Target, a pentapeptide repeat-containing protein from an unclassified Rhodococcus: MSSRLSGGRTWRDDPSTAASMFAAFRTVTALHELLWHLTHARHRTYDDDLKAAVDVLVSEITASVDSADPAADLEMYRERVRPILDAVSEDVRASFRAQGDLVDPILVRYADLAGRDLRRLRAVGADLRGASLLGSDLRGVDMAGCDLLGADLRGADVRGADLTDCLFLTRTQLGSTRLDERTRLPRWSA

Starting design, a 66-residue minibinder: SKEEVQFVKEVIKHAAYVIEHGGFFLSIKYLLNFIEEAKELAKDMEDKEDFLKQLDELEKKVKKLQ

The site was largely helical, with a nonpolar stretch formed by target Trp11, Met21, Phe22, Phe25 and Val28 leading toward His32 and Trp36. Target Arg12, Arg26 and Arg171 offered positive charges, and the binder met this surface with its first two helices. All structures and binding effects described here were computed, and none was tested experimentally.

## Trial 1: His14

With phenylalanine in place of His14, in helix 1, the design ranked higher than the start and became the current lead. The histidine had rested against target Phe25 and Thr29; phenylalanine kept both and reached His32. The binder's own Phe25 also met target His32, and its Glu20 backbone gained a hydrogen bond to target Arg171. A less polar ring probably suited this partly aromatic patch.

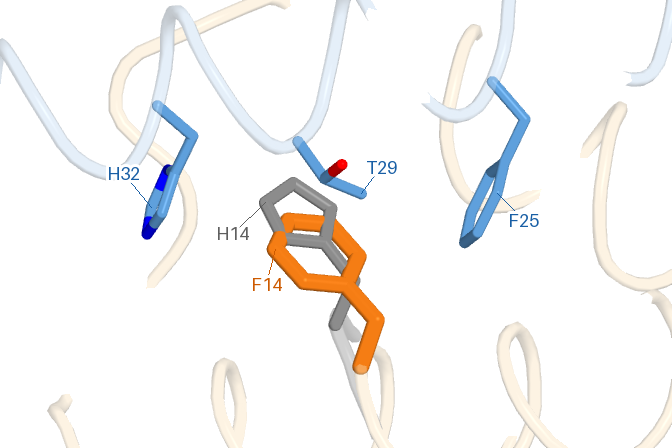
Phenylalanine (orange) in place of binder His14 (gray), with target Phe25, Thr29 and His32 in blue. Throughout, dashed lines are the polar contacts of just the one model drawn; the discussion ignores those that don't recur across predictions.

## Trial 2: Val11 and Tyr30

Glutamine in place of Val11, together with isoleucine in place of Tyr30, sharply decreased predicted affinity. In the current lead, Val11 touched target Phe25, while Tyr30, on helix 2, lay against target Val65 and hydrogen-bonded to Asp66. The variant could not be placed reliably, so its contacts were unknown and neither mutation could be singled out.

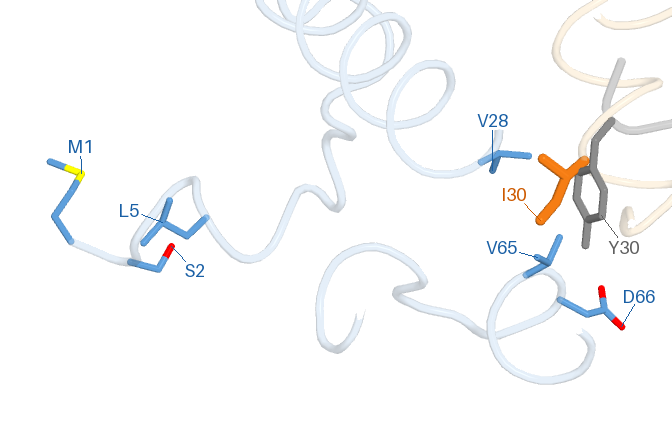
Isoleucine in place of binder Tyr30, near target Val28, Val65 and Asp66.

## Trial 3: Phe14

Alanine in place of Phe14 ranked far lower. The ring had spanned target Phe25, Thr29 and His32, and without it no dependable binding arrangement emerged. A methyl group was presumably too small to cover that surface, where both histidine and phenylalanine had fared much better.

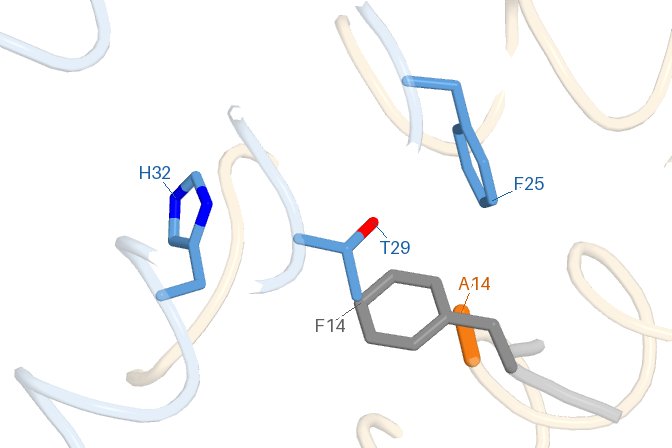
Alanine in place of binder Phe14, beside target Phe25, Thr29 and His32.

## Trial 4: His21

Glutamate in place of His21, late in helix 1, greatly increased predicted affinity and was carried forward. Histidine had leaned on target Trp36 and Arg171. Glutamate retained these, added Thr170, formed a salt bridge with Arg171 and hydrogen-bonded to the backbone of Arg171 and Thr172. A carboxylate seemed well matched to this target loop's charge and backbone amides, even though binder Leu26 lost touch with target Thr62.

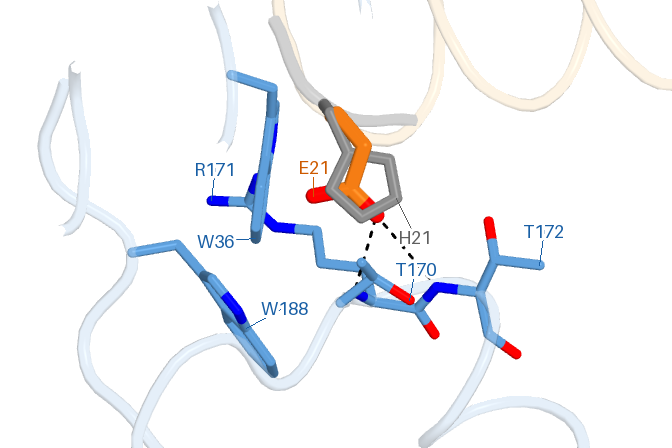
Glutamate in place of binder His21, with target Trp36, Thr170, Arg171 and Thr172.

## Trial 5: Phe34

Serine in place of Phe34, in helix 2, ranked lower than the current lead. The ring had nestled among target Met1, Met21, Ala24, Phe25 and Val28, whereas serine reached only Phe25. Binder Tyr30 also traded target Val65 and Asp66 for Phe25. The small polar side chain probably left a hydrophobic hollow underfilled.

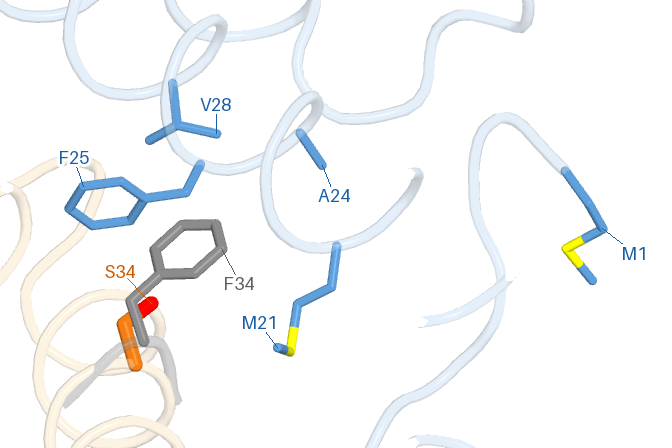
Serine in place of binder Phe34, among target Met21, Ala24, Phe25 and Val28.

## Trial 6: Val11 and Leu41

This trial put leucine in place of Val11 and lysine in place of Leu41, and predicted affinity decreased steeply. Val11 had contacted target Phe25, and Leu41, in helix 2, target Trp11 and Phe22. Crowding at the first position or charge at the second could have been responsible, but there was no trustworthy model of the complex to decide.

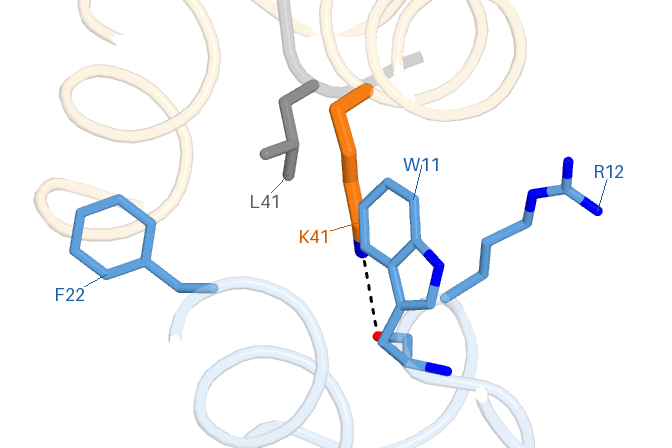
Lysine in place of binder Leu41, near target Trp11, Arg12 and Phe22.

## Trial 7: Glu3 and Glu10

Aspartate in place of Glu3 and lysine in place of Glu10 left the ranking essentially unchanged, and neither was kept. These helix 1 positions still touched target Phe22 and Phe25, respectively. Glu10's salt bridge to target Arg26 disappeared, as did binder Leu41's contact with target Phe22, suggesting that both were dispensable.

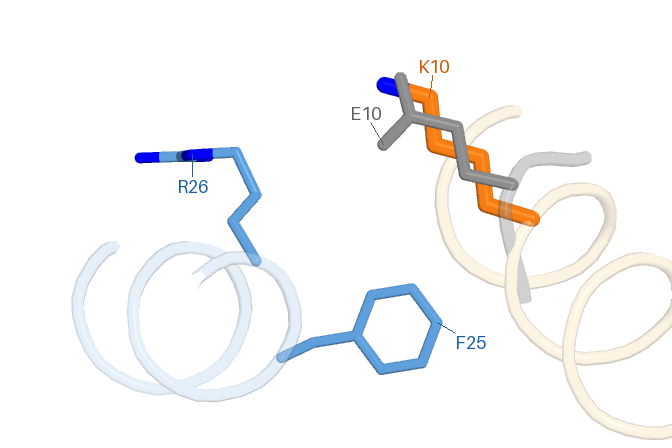
Lysine in place of binder Glu10, beside target Phe25 and Arg26.

## Trial 8: Phe24

With asparagine in place of Phe24, in the loop between the two helices, predicted affinity decreased. Phenylalanine had rested on target His32, while asparagine found no lasting partner on the target. The loop apparently contributed useful packing that a shorter, polar amide could not supply.

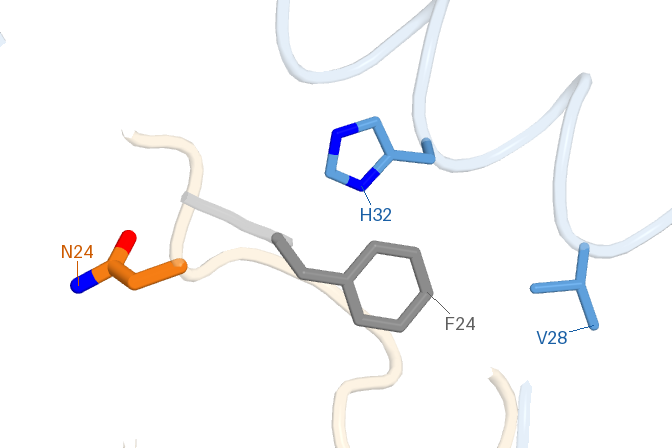
Asparagine in place of binder Phe24, with target Val28 and His32.

## Trial 9: Glu10 and Tyr30

A design with aspartate in place of Glu10 and glutamate in place of Tyr30 ranked lower. Asp10 only grazed target Phe25 and lacked the bridge to Arg26. Tyr30 had engaged target Ser2, Val65 and Asp66, but Glu30 merely brushed Ser2, and binder Phe34 lost target Met21. Removing the ring and bringing an acid near target Asp66 were plausible costs, though the mutations were not separated.

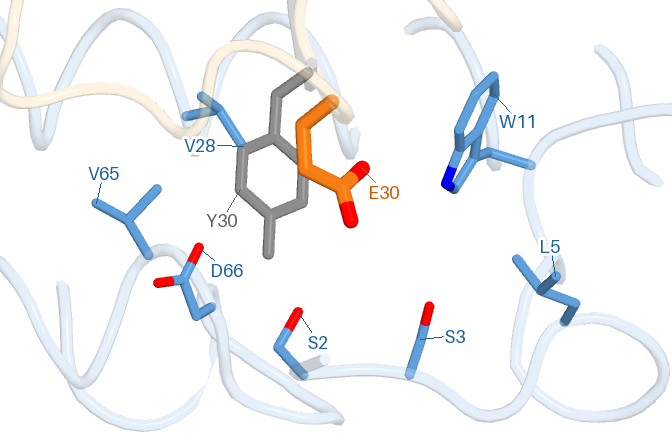
Glutamate in place of binder Tyr30, near target Ser2, Val65 and Asp66.

## Trial 10: Glu20 and Glu37

Tyrosine in place of Glu20, combined with valine in place of Glu37, decreased predicted affinity. Position 20 stayed against target Arg171. Val37, in helix 2, still met target Trp11 and Met21 but could not reproduce glutamate's hydrogen bond to Trp11. That loss may have mattered, although the tyrosine could have contributed, and binder Glu10 also slipped off target Phe25.

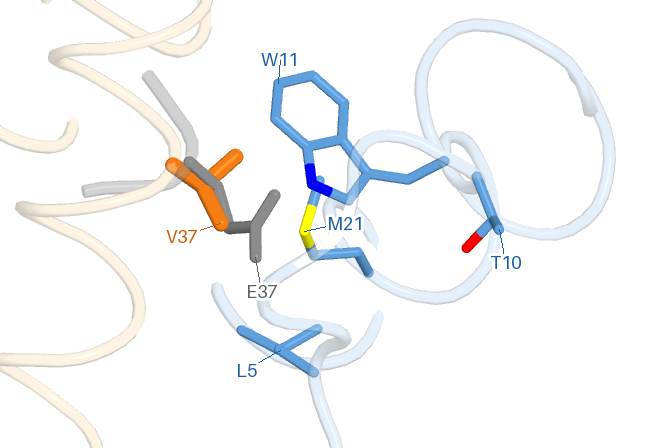
Valine in place of binder Glu37, beside target Trp11 and Met21.

## Trial 11: Phe7

Methionine in place of Phe7, in helix 1, ranked far lower. Both side chains touched target Met21, Phe22 and Phe25, so the local contacts did not explain the drop. A rigid ring may have fitted the aromatic neighbors better than a flexible chain. Farther away, binder Glu21 lost its salt bridge to target Arg171.

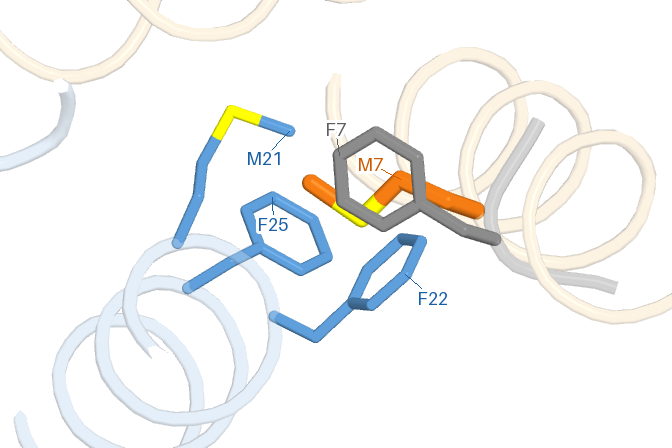
Methionine in place of binder Phe7, with target Met21, Phe22 and Phe25.

## Trial 12: Glu3 and Glu21

Putting valine in place of Glu3 and aspartate in place of Glu21 brought a large decrease in predicted affinity. Position 3 moved from target Phe22 to Ala18, and several other contacts rearranged. Asp21 kept the salt bridge to target Arg171 but lost glutamate's packing and its hydrogen bonds to the target backbone. Aspartate, one methylene shorter, perhaps lacked the reach, though valine's share remained unknown.

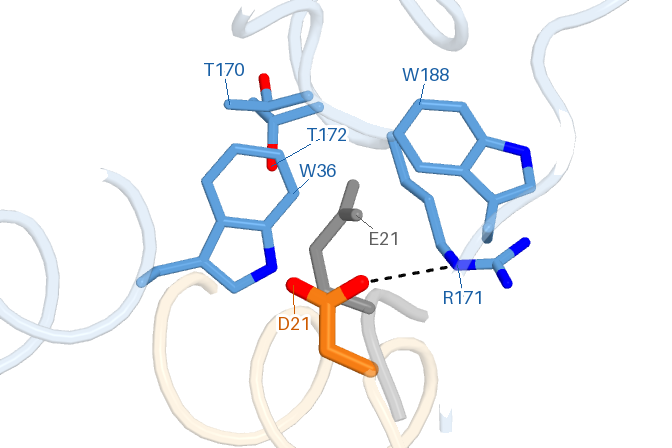
Aspartate in place of binder Glu21, near target Trp36, Thr170, Arg171 and Thr172.

## Trial 13: Tyr30

Valine in place of Tyr30 ranked lower. It kept target Val65 and exchanged Ser2 for Val28, but had no hydroxyl to bond with Asp66; binder Glu10 also lost target Phe25. This single mutation suggested that a small nonpolar group could not replace tyrosine's reach and hydrogen bond, consistent with both earlier pairs involving this position.

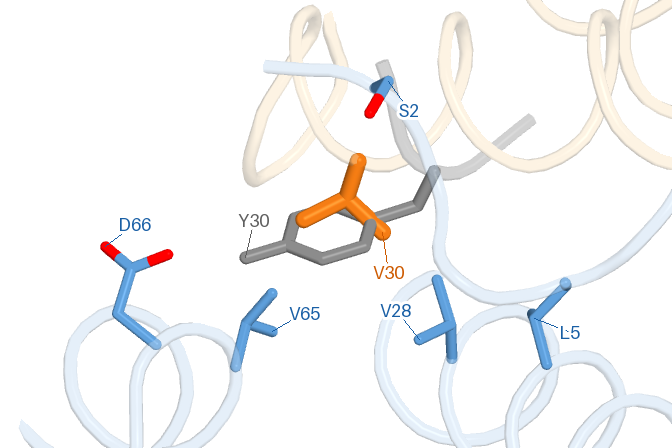
Valine in place of binder Tyr30, with target Ser2, Val28, Val65 and Asp66.

## Trial 14: Glu10 and Ser27

With aspartate in place of Glu10 and isoleucine in place of Ser27, predicted affinity increased, and both entered the current lead. Ser27, in helix 2, had made no stable target contact, whereas isoleucine settled against target Val28, His32 and Val65. Binder Val18 and the Gly22 backbone also engaged target His32, while binder Leu26 left target Leu35. Asp10 kept target Phe25 but lacked the Arg26 bridge. The new hydrophobic packing was the likelier benefit, although neither mutation was tested alone.

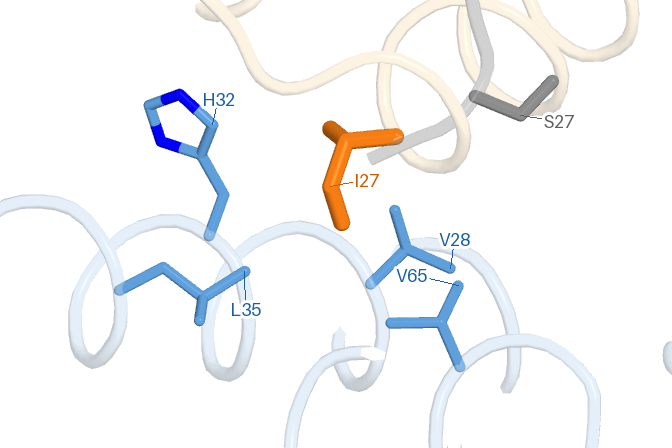
Isoleucine in place of binder Ser27, with the old binder overlaid on the new pose beside target Val28, His32, Leu35 and Val65.

## Trial 15: Leu26 and Asn33

Lysine in place of Leu26 and lysine in place of Asn33, both in helix 2, ranked higher and were retained. Leu26 had lain against target Val65 and Asp66; lysine instead ran along Thr62 and Asp66, forming a salt bridge with the latter. Position 33 had no consistent target partner before or after. Charge pairing at 26 was therefore the simplest explanation, though an indirect effect of Lys33 remained possible.

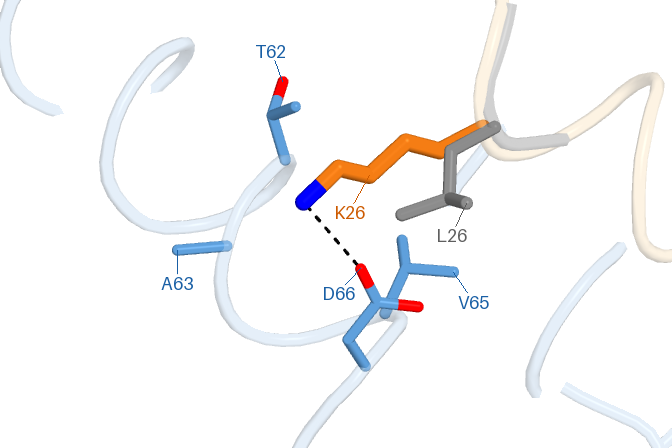
Lysine in place of binder Leu26, near target Thr62, Val65 and Asp66.

## What the predictions favored

The best design overall ranked far higher than the start and carried the new residues Asp10, Phe14, Glu21, Lys26, Ile27 and Lys33: SKEEVQFVKDVIKFAAYVIEEGGFFKIIKYLLKFIEEAKELAKDMEDKEDFLKQLDELEKKVKKLQ

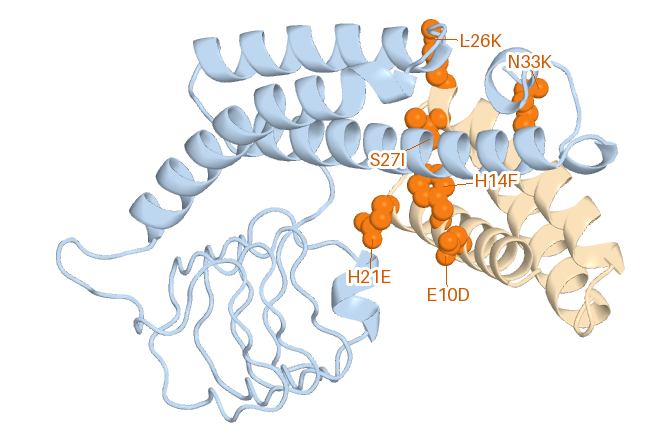
The final complex, with the target pale blue, the binder pale orange and side chains that differ from the start as orange spheres.

The predictions favored an aromatic center, with binder Phe7, Phe14 and Phe34 around target Phe25, and binder Phe24 against target His32, Leu35 and Trp36. Branched nonpolar side chains at binder positions 11 and 27 completed that surface, although their individual contributions were not isolated.

Around this center, the models preferred polar groups long enough to reach their partners: glutamate at 21 for the target loop from Thr170 to Thr172, and tyrosine at 30, probably with lysine at 26, for target Asp66. In the final model, Glu21 kept its hydrogen bonds to the loop without the salt bridge, hinting that fit mattered alongside charge. Binder position 10 appeared more tolerant.

The changes to avoid, by these predictions, were swapping interface phenylalanines for small, polar or flexible side chains and giving up Tyr30. On the weaker evidence of paired mutations, they also included shortening Glu21, altering Val11, placing a charge at 41, and replacing Glu20 and Glu37 with more hydrophobic residues.